# Antibody mutations at the surface of a DUF488 protein

A glutamate on a helix of the target, a bacterial DUF488 domain-containing protein, lay against CDR-H1 of the starting antibody Fv. Beyond it, the site took in nonpolar patches, exposed backbone and a loop rich in charged residues.

Target sequence: MSREARIRVARIYDDVEPDDGQRVLVDRIWPRGIRKDDPRVGIWCKGVAPSTELRQWYHHQPERFDEFAARYEAELSGSAALAELHTLAQGGVVTLVTATREVAGSHVAVLANLLKAR

Starting design: VH: QVQLVQSGAEVKKPGASVKVSCKAFGYTFTVYDLHWVRQAPGQGLEWVGWINPDDGPTNYAQKFQGRVTMTRDTSISTAYMELSRLRSDDTAVYYCARLIGVLADPNNPPYWGQGTMVTVSS VL: DIQMTQSPSSVSASVGDRVTIACRASQSLKGALNWYQQRPGKAPQLLIYAASKLESGVPSRFSGSGSGTDFTLTINSLQPEDFATYYCQQSLRRNLTFGGGTKLEIK

The two are predicted to dock like this:
Amino acid sequence: MSREARIRVARIYDDVEPDDGQRVLVDRIWPRGIRKDDPRVGIWCKGVAPSTELRQWYHHQPERFDEFAARYEAELSGSAALAELHTLAQGGVVTLVTATREVAGSHVAVLANLLKAR
Amino acid sequence: QVQLVQSGAEVKKPGASVKVSCKAFGYTFTVYDLHWVRQAPGQGLEWVGWINPDDGPTNYAQKFQGRVTMTRDTSISTAYMELSRLRSDDTAVYYCARLIGVLADPNNPPYWGQGTMVTVSS
Amino acid sequence: DIQMTQSPSSVSASVGDRVTIACRASQSLKGALNWYQQRPGKAPQLLIYAASKLESGVPSRFSGSGSGTDFTLTINSLQPEDFATYYCQQSLRRNLTFGGGTKLEIK
Repeated sequence: MSREARIRVARIYDDVEPDDGQRVLVDRIWPRGIRKDDPRVGIWCKGVAPSTELRQWYHHQPERFDEFAARYEAELSGSAALAELHTLAQGGVVTLVTATREVAGSHVAVLANLLKAR
Repeated sequence: QVQLVQSGAEVKKPGASVKVSCKAFGYTFTVYDLHWVRQAPGQGLEWVGWINPDDGPTNYAQKFQGRVTMTRDTSISTAYMELSRLRSDDTAVYYCARLIGVLADPNNPPYWGQGTMVTVSS
Repeated sequence: DIQMTQSPSSVSASVGDRVTIACRASQSLKGALNWYQQRPGKAPQLLIYAASKLESGVPSRFSGSGSGTDFTLTINSLQPEDFATYYCQQSLRRNLTFGGGTKLEIK
């Protein structure tokens, strides 16, 4: 399996897939309408989510994505939580889960690229 | 290697409280929920609750609501379970564990502490 | 809450026997069912996850089957080291529940 095949992305509101491996919710804020025991969450790793300040600055403005990605990667520098996600991804499939509608223009896209690069 | 190391055995009187600790080694403590599971002598496994160590949200089994409090100290990678108003049927081995909570992947296996015997007797 | 019913509560068997243990859930688990082995004085150890997948290092004489609400653990050609108690555990919800256990005694 290629490194790219080991990292998947899903929305929290979609059904769990058998091949998802370890699911990791990577949002800072708990998703609306999701019970605390909902199986779709897996691990809640809010420590890799972008800071509130960075998220508010970005406001999903596509023209800012490159700068958002660079600043977000800087926030993740030395992150023990990110290092743990790398360890999980080395051992098998990891599915990054988010409530965000626009996955391709979100922090999940940045995280997925970081995890695939290793 | 991932390891969960628990505090030593406790002997308590009915009506007292007990606080069991669980220190995590070999992984990033704040990433994974920790579960507490107990087992009375000769009996089955009974789930007590879980804590997310990042900012401390908890969820407890209905049976323990109002008597159990789960906390943690992230600076020393340690989780705690406190059980109050003890009675003799709380006598059990108490385990902390990093458990599989959804369709699991072999890269996230369960890890159990060694267990802490709590004896409640008059 | 998901209730887990395990049967039998105990079984006596001889080395070489085939043993089957049943577990029933109060609602569909969609395959989110684990089996643990617990030897006396030890913490439980994972045998089978996702109803039928063997954990690393588990002998092939162990197998799991089932989906939905009905699951089985089978031990083919029972060995002396298989004397233990076996638990099913649902992993569909984060509020976990265990079956009542099956104590396997070697004759």

All structures and outcomes were computed rather than measured, with each change in binding reflecting how a structure prediction model rated that mutant's interface. Numbering is sequential along each chain. Antibody residues are marked VH or VL, and unmarked residues belong to the target. The starting design served as the first lead.

## Mutant 1

VH Y to R at position 32 replaced a CDR-H1 tyrosine that rested against target I43, E84 and L88 and hydrogen-bonded to E84. The predicted effect was negative, and the model could not place the antibody with confidence. Although arginine can pair with glutamate, it probably could not replace a ring that offered both a nonpolar face and a well-placed hydroxyl.

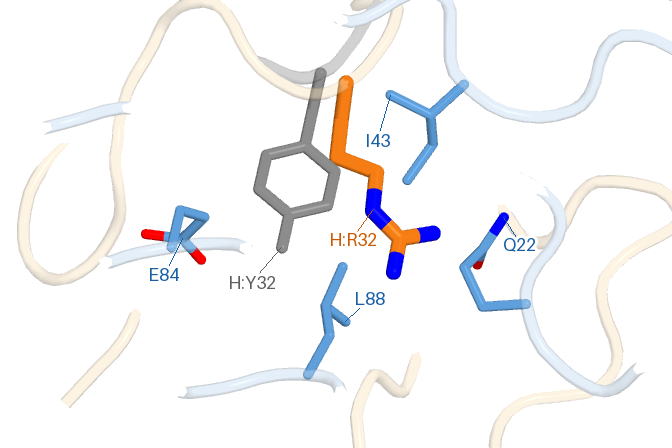
VH Y to R at position 32 is overlaid on the lead's pose, with the old side chain gray, the new one orange and target Q22, I43, E84 and L88 blue. In every panel, a dashed line is a polar contact in that particular model; the text counts only contacts that most of the models share.

## Mutant 2

VH R to K at position 98 came with VL R to L at position 94. The VH arginine only grazed E84, while the VL arginine lay against D37 and hydrogen-bonded to the backbone of K36 and D37.

By the model, this mutant was less likely to bind than the current lead. No reliable pose emerged. Leucine may have suited the charged target loop poorly, but neither mutation was tested alone.

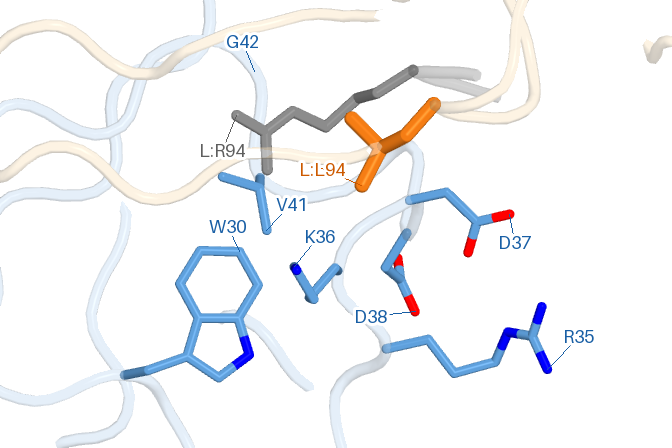
VL R to L at position 94 is overlaid on the lead's pose near target K36, D37, V41 and G42.

## Mutant 3

VH V to I at position 31 and VL L to Y at position 92 enlarged two side chains. The valine had sat against C45, A81 and E84, and the leucine against P39. The pair had a negative predicted effect and left the pose uncertain. Crowding was a possible cause, though it could not be traced to either position.

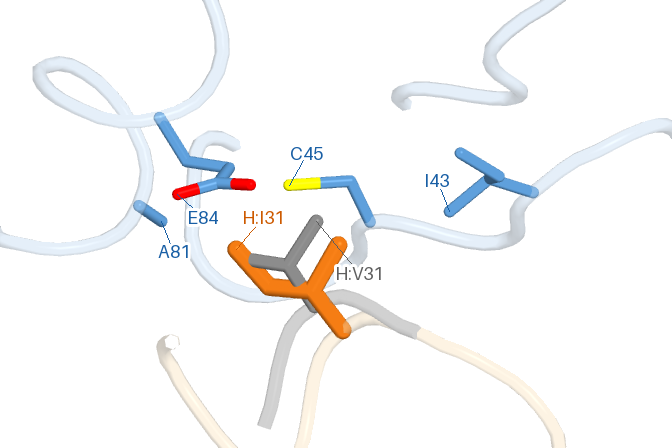
VH V to I at position 31 appears with target I43, C45, A81 and E84.

## Mutant 4

VH V to Y at position 31 was paired with VH N to L at position 107. The valine touched C45, A81 and E84, while the CDR-H3 asparagine touched L88 and G91 and hydrogen-bonded to the L88 backbone.

The model judged binding less likely and settled on no convincing arrangement. Tyrosine may have been too bulky beside the helix, or leucine's inability to form a side-chain hydrogen bond may have mattered.

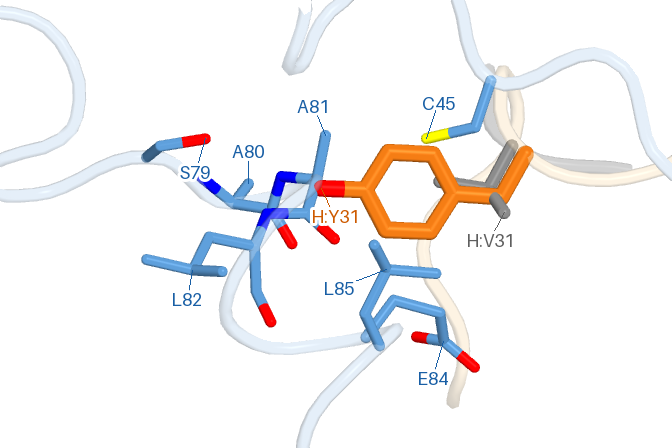
VH V to Y at position 31 is superimposed on the lead's pose beside target C45, A81 and E84.

## Mutant 5

CDR-H3 received VH V to N at position 102 and VH D to N at position 105. The valine had leaned on P39, and the aspartate had only brushed G21, Q22, G91, G92 and V93.

The predicted effect was strongly positive, and this mutant became the current lead. VH N102 hydrogen-bonded to the backbone of P39, and VH N105 to that of V93. Unlike either old side chain, asparagine can donate hydrogen bonds, which plausibly suited the exposed backbone here. Each mutation's share of the gain remained unknown.

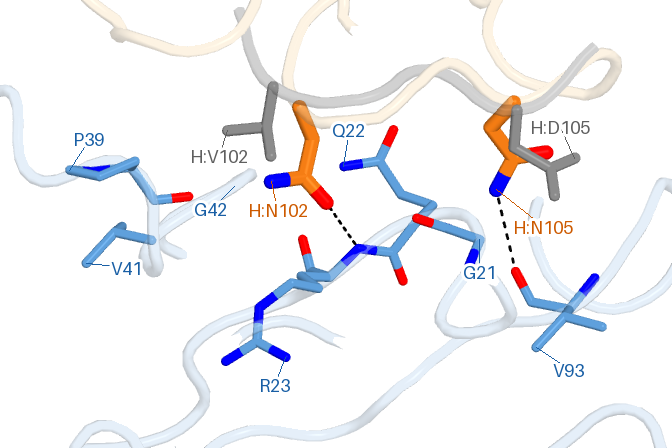
VH V to N at position 102 and D to N at position 105 are shown among target Q22, R23, P39 and V93.

## Mutant 6

VH P to L at position 106 changed a CDR-H3 residue that scarcely reached G91. Predicted binding was about the same, so the current lead stayed. Leucine made equally little contact, suggesting that neither side chain contributed much to the interface.

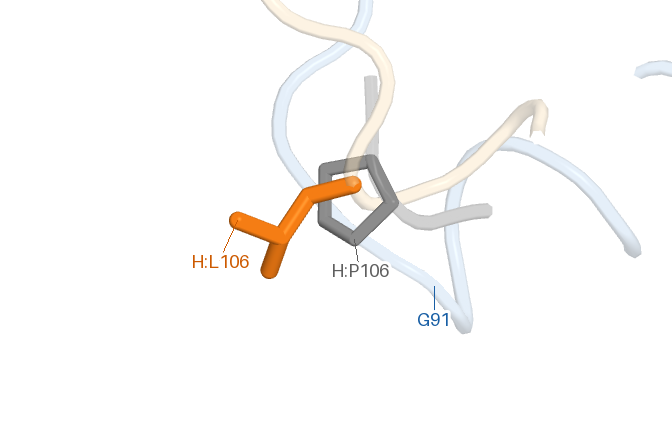
VH P to L at position 106 is shown beside target G91.

## Mutant 7

VH T to N at position 28 altered a CDR-H1 threonine nestled against A80 and E84. It had hydrogen-bonded to the A80 backbone and, through both its side chain and its backbone, to E84.

This mutant was far less likely to bind, by the model. Asparagine merely skimmed A80, A81 and E84, and VL R93 lost its contact with P39. Threonine's short reach to its hydroxyl apparently fitted the helix in a way the longer amide did not.

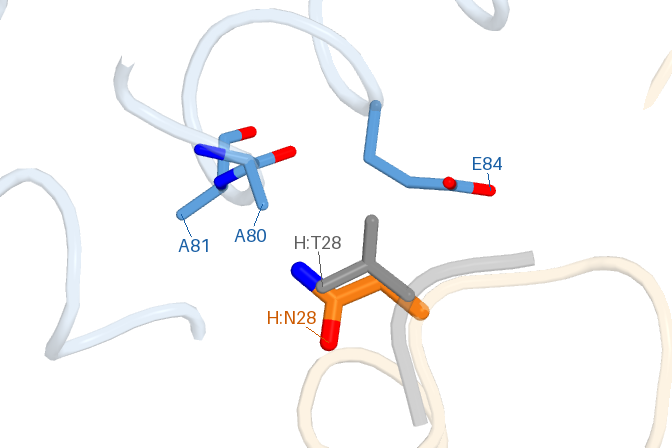
VH T to N at position 28 appears with target A80, A81 and E84.

## Mutant 8

VH V to I at position 31 was combined with VH L to K at position 103. In the current lead, the valine contacted C45, A81 and E84, and the leucine contacted P18.

Together they had a negative predicted effect. VH K103 reached G21 and hydrogen-bonded to the P18 backbone, but VH I31 lost touch with C45, and VH T28 lost its hydrogen bonds to E84. The larger isoleucine may have shifted CDR-H1, although a cost from the lysine could not be excluded.

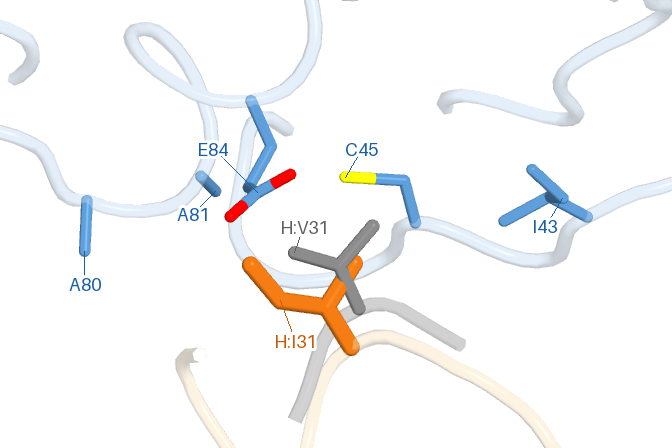
VH V to I at position 31 is shown near target C45, A80, A81 and E84.

## Mutant 9

VH D to N at position 55 neutralized a CDR-H2 aspartate that lay against K46 and formed a salt bridge with it. The model found binding about as likely as before, and the mutation was not kept. Asparagine still touched K46, while VH N107 gained contact with G92. The salt bridge seemed dispensable, as surface ion pairs often are.

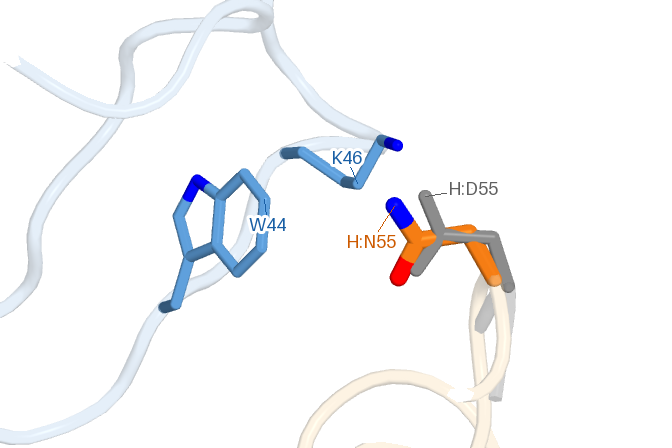
VH D to N at position 55 appears beside target W44 and K46.

## Mutant 10

VH T to W at position 28 accompanied VL R to H at position 94. The threonine had hydrogen-bonded to A80 and E84, while the arginine had touched D37 and V41 and bonded to the K36 backbone.

Modelled binding became far less likely, with no trustworthy pose to inspect. Tryptophan probably could not reproduce threonine's close polar fit, and histidine lacks arginine's reach, so either could have contributed.

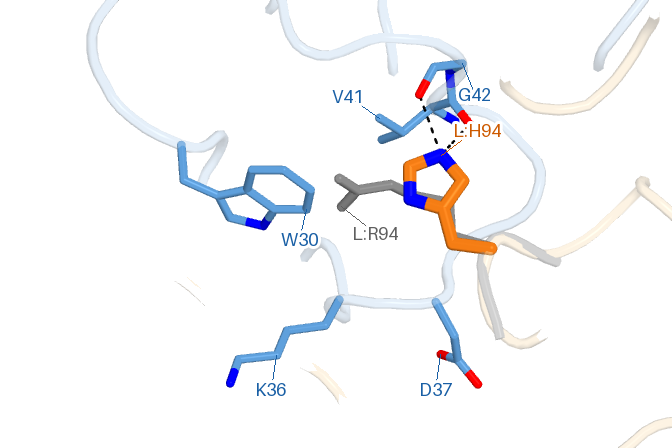
VL R to H at position 94 is shown with target W30, K36, D37 and V41.

## Mutant 11

VH T to S at position 28 was made alongside VH N to P at position 107. The threonine had bonded to A80 and E84, and the asparagine had rested on G91.

The predicted effect was strongly negative. VH S28 still touched E84 and kept its own backbone bond to it, but lost the side-chain bond and the contact with A80. VH P107 stayed against G91. Threonine's methyl group may have helped orient its hydroxyl, and proline may also have strained CDR-H3.

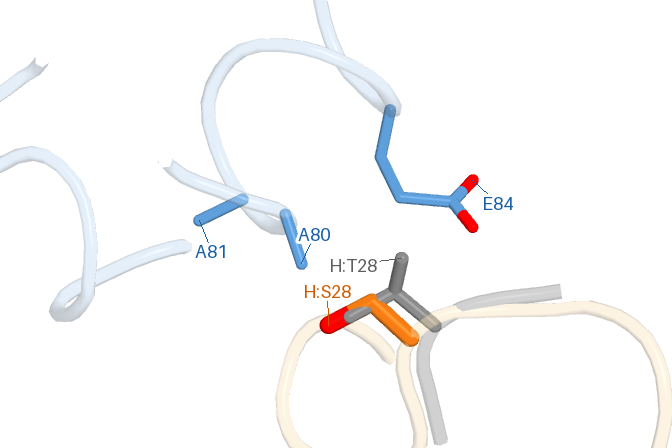
VH T to S at position 28 is drawn beside target A80, A81 and E84.

## Mutant 12

VH Y to Q at position 27 replaced a tyrosine with only marginal contact to E84. By the model, the mutant was much less likely to bind. Glutamine likewise hardly met E84, and VH N108 lost a hydrogen bond to Q22. The local contacts did not explain so large a drop; perhaps the ring supported the shape of CDR-H1.

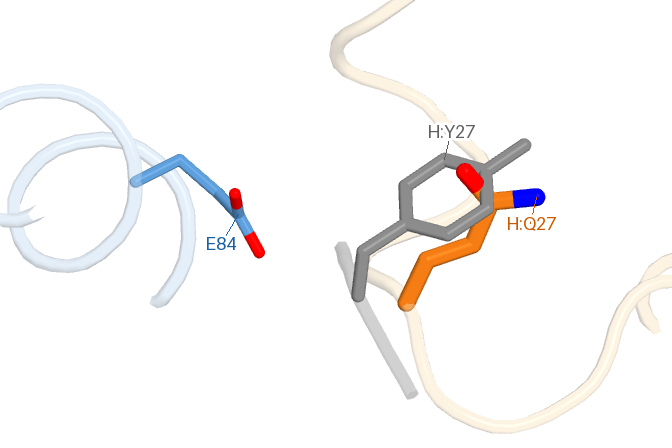
VH Y to Q at position 27 appears near target E84.

## Mutant 13

VH L to Y at position 103 exchanged the CDR-H3 leucine that rested on P18. Binding became far more likely in the model, making this the current lead. Tyrosine spread across V16, E17 and P18, while VH N105 gained contact with L88 and VH N107 traded G91 for T87. The broad ring probably covered this target loop more fully than leucine could.

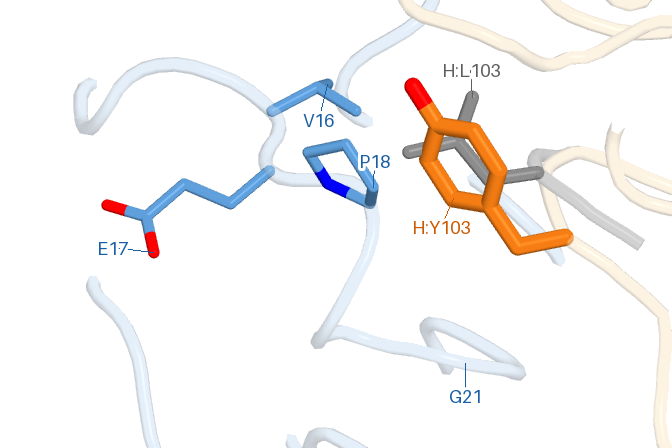
VH L to Y at position 103 is shown with target V16, E17, P18 and G21.

## Mutant 14

VH Y to D at position 32 and VH Y to I at position 103 replaced two aromatic residues. The first had touched I43 and hydrogen-bonded to E84, and the second had covered V16, E17 and P18.

The predicted effect was large and negative, and the model gave no dependable pose. Aspartate may have repelled E84, while isoleucine probably offered less surface than the ring.

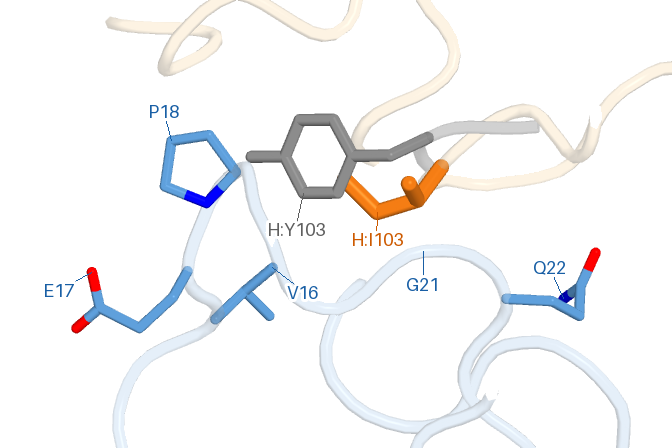
VH Y to I at position 103 appears among target V16, E17, P18 and Q22.

## Mutant 15

VH P to M at position 57 was joined by VL L to Y at position 92. The CDR-H2 proline had hardly reached W44, and the CDR-L3 leucine had lain against P39.

The model rated this mutant more likely to bind, and it became the current lead. VH M57 settled against W30, K36 and W44, while VL Y92 kept P39 and added V16. Elsewhere, VH D55 met W44, VH N102 hydrogen-bonded to Q22 and the R23 backbone, and VH N108 lost its bond to Q22.

Flexible, nonpolar methionine plausibly suited the tryptophans, but neither mutation could be credited alone. The same VL tyrosine had been part of mutant 3, so a pair's outcome was a poor guide to its members.

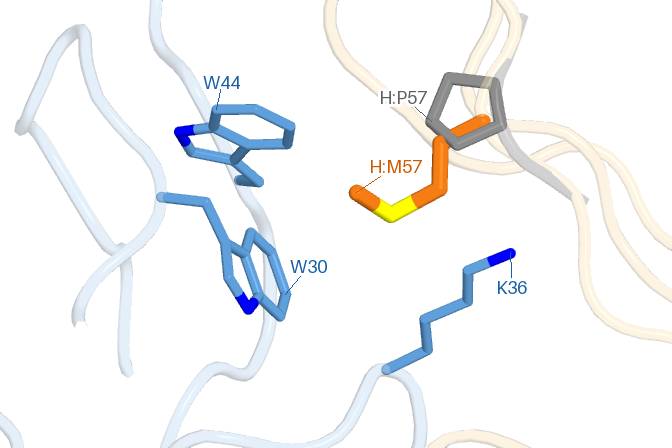
VH P to M at position 57 is shown with target W30, K36 and W44.

## Mutant 16

VH M to V at position 57 and VH Y to L at position 103 shortened two side chains. The methionine had contacted W30, K36 and W44, and the tyrosine V16, E17, P18 and G21.

Their predicted effect was negative, so the current lead stood. Valine only grazed K36, and leucine retained just P18. VH N102 lost its bonds to Q22 and R23, and VH D55 left W44. VH N105 gained contacts with Q22, G92 and the V93 backbone, but these apparently did not offset the losses.

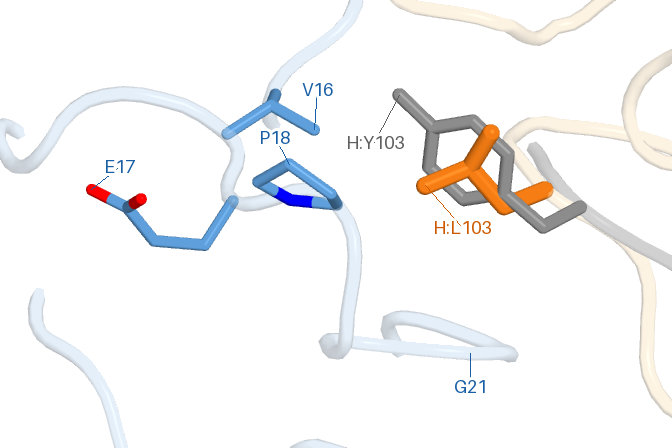
VH Y to L at position 103 is drawn with target V16, E17, P18 and G21.

## The final design

Mutant 15 ranked best overall, with a confidently modelled interface and a far higher predicted likelihood of binding than the start. It carried forward VH M57, VH N102, VH Y103, VH N105 and VL Y92.

Final sequence: VH: QVQLVQSGAEVKKPGASVKVSCKAFGYTFTVYDLHWVRQAPGQGLEWVGWINPDDGMTNYAQKFQGRVTMTRDTSISTAYMELSRLRSDDTAVYYCARLIGNYANPNNPPYWGQGTMVTVSS VL: DIQMTQSPSSVSASVGDRVTIACRASQSLKGALNWYQQRPGKAPQLLIYAASKLESGVPSRFSGSGSGTDFTLTINSLQPEDFATYYCQQSYRRNLTFGGGTKLEIK

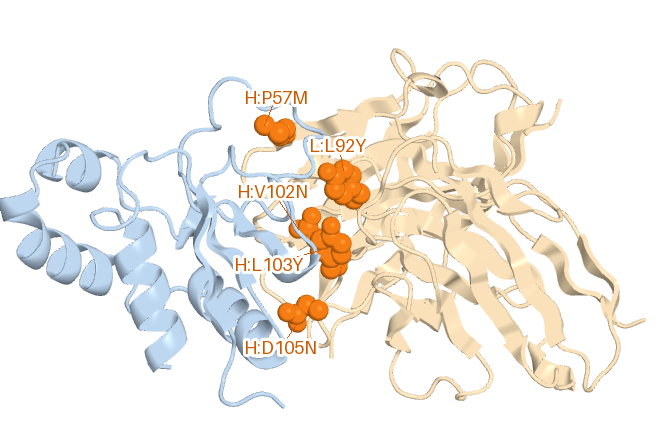
The final complex is shown with the target pale blue, the antibody pale orange and the side chains that differ from the start as orange spheres.

## What the target wanted from a binder

Around target E84, the predictions favored threonine at VH 28 for its compact hydrogen bonding, and tyrosine at VH 32 for its ring and hydroxyl. They also favored tyrosine at VH 27, despite its slight contact. Elsewhere they preferred a broad aromatic residue at VH 103 over V16 to P18 and, as a pair, neutral amides at VH 102 and VH 105 facing exposed backbone. Methionine at VH 57, against W30 and W44, was favored together with tyrosine at VL 92. VL R93 and VL R94 supplied long, basic side chains beside D37.

The predictions argued against resizing VH 28 or removing the rings at VH 27, VH 32 and VH 103. Enlarging the valine at VH 31 or replacing VL R94 or VH N107 also fared poorly, though these were tested only alongside other mutations. Leucine at VH 106 and loss of the charge at VH 55 made little predicted difference.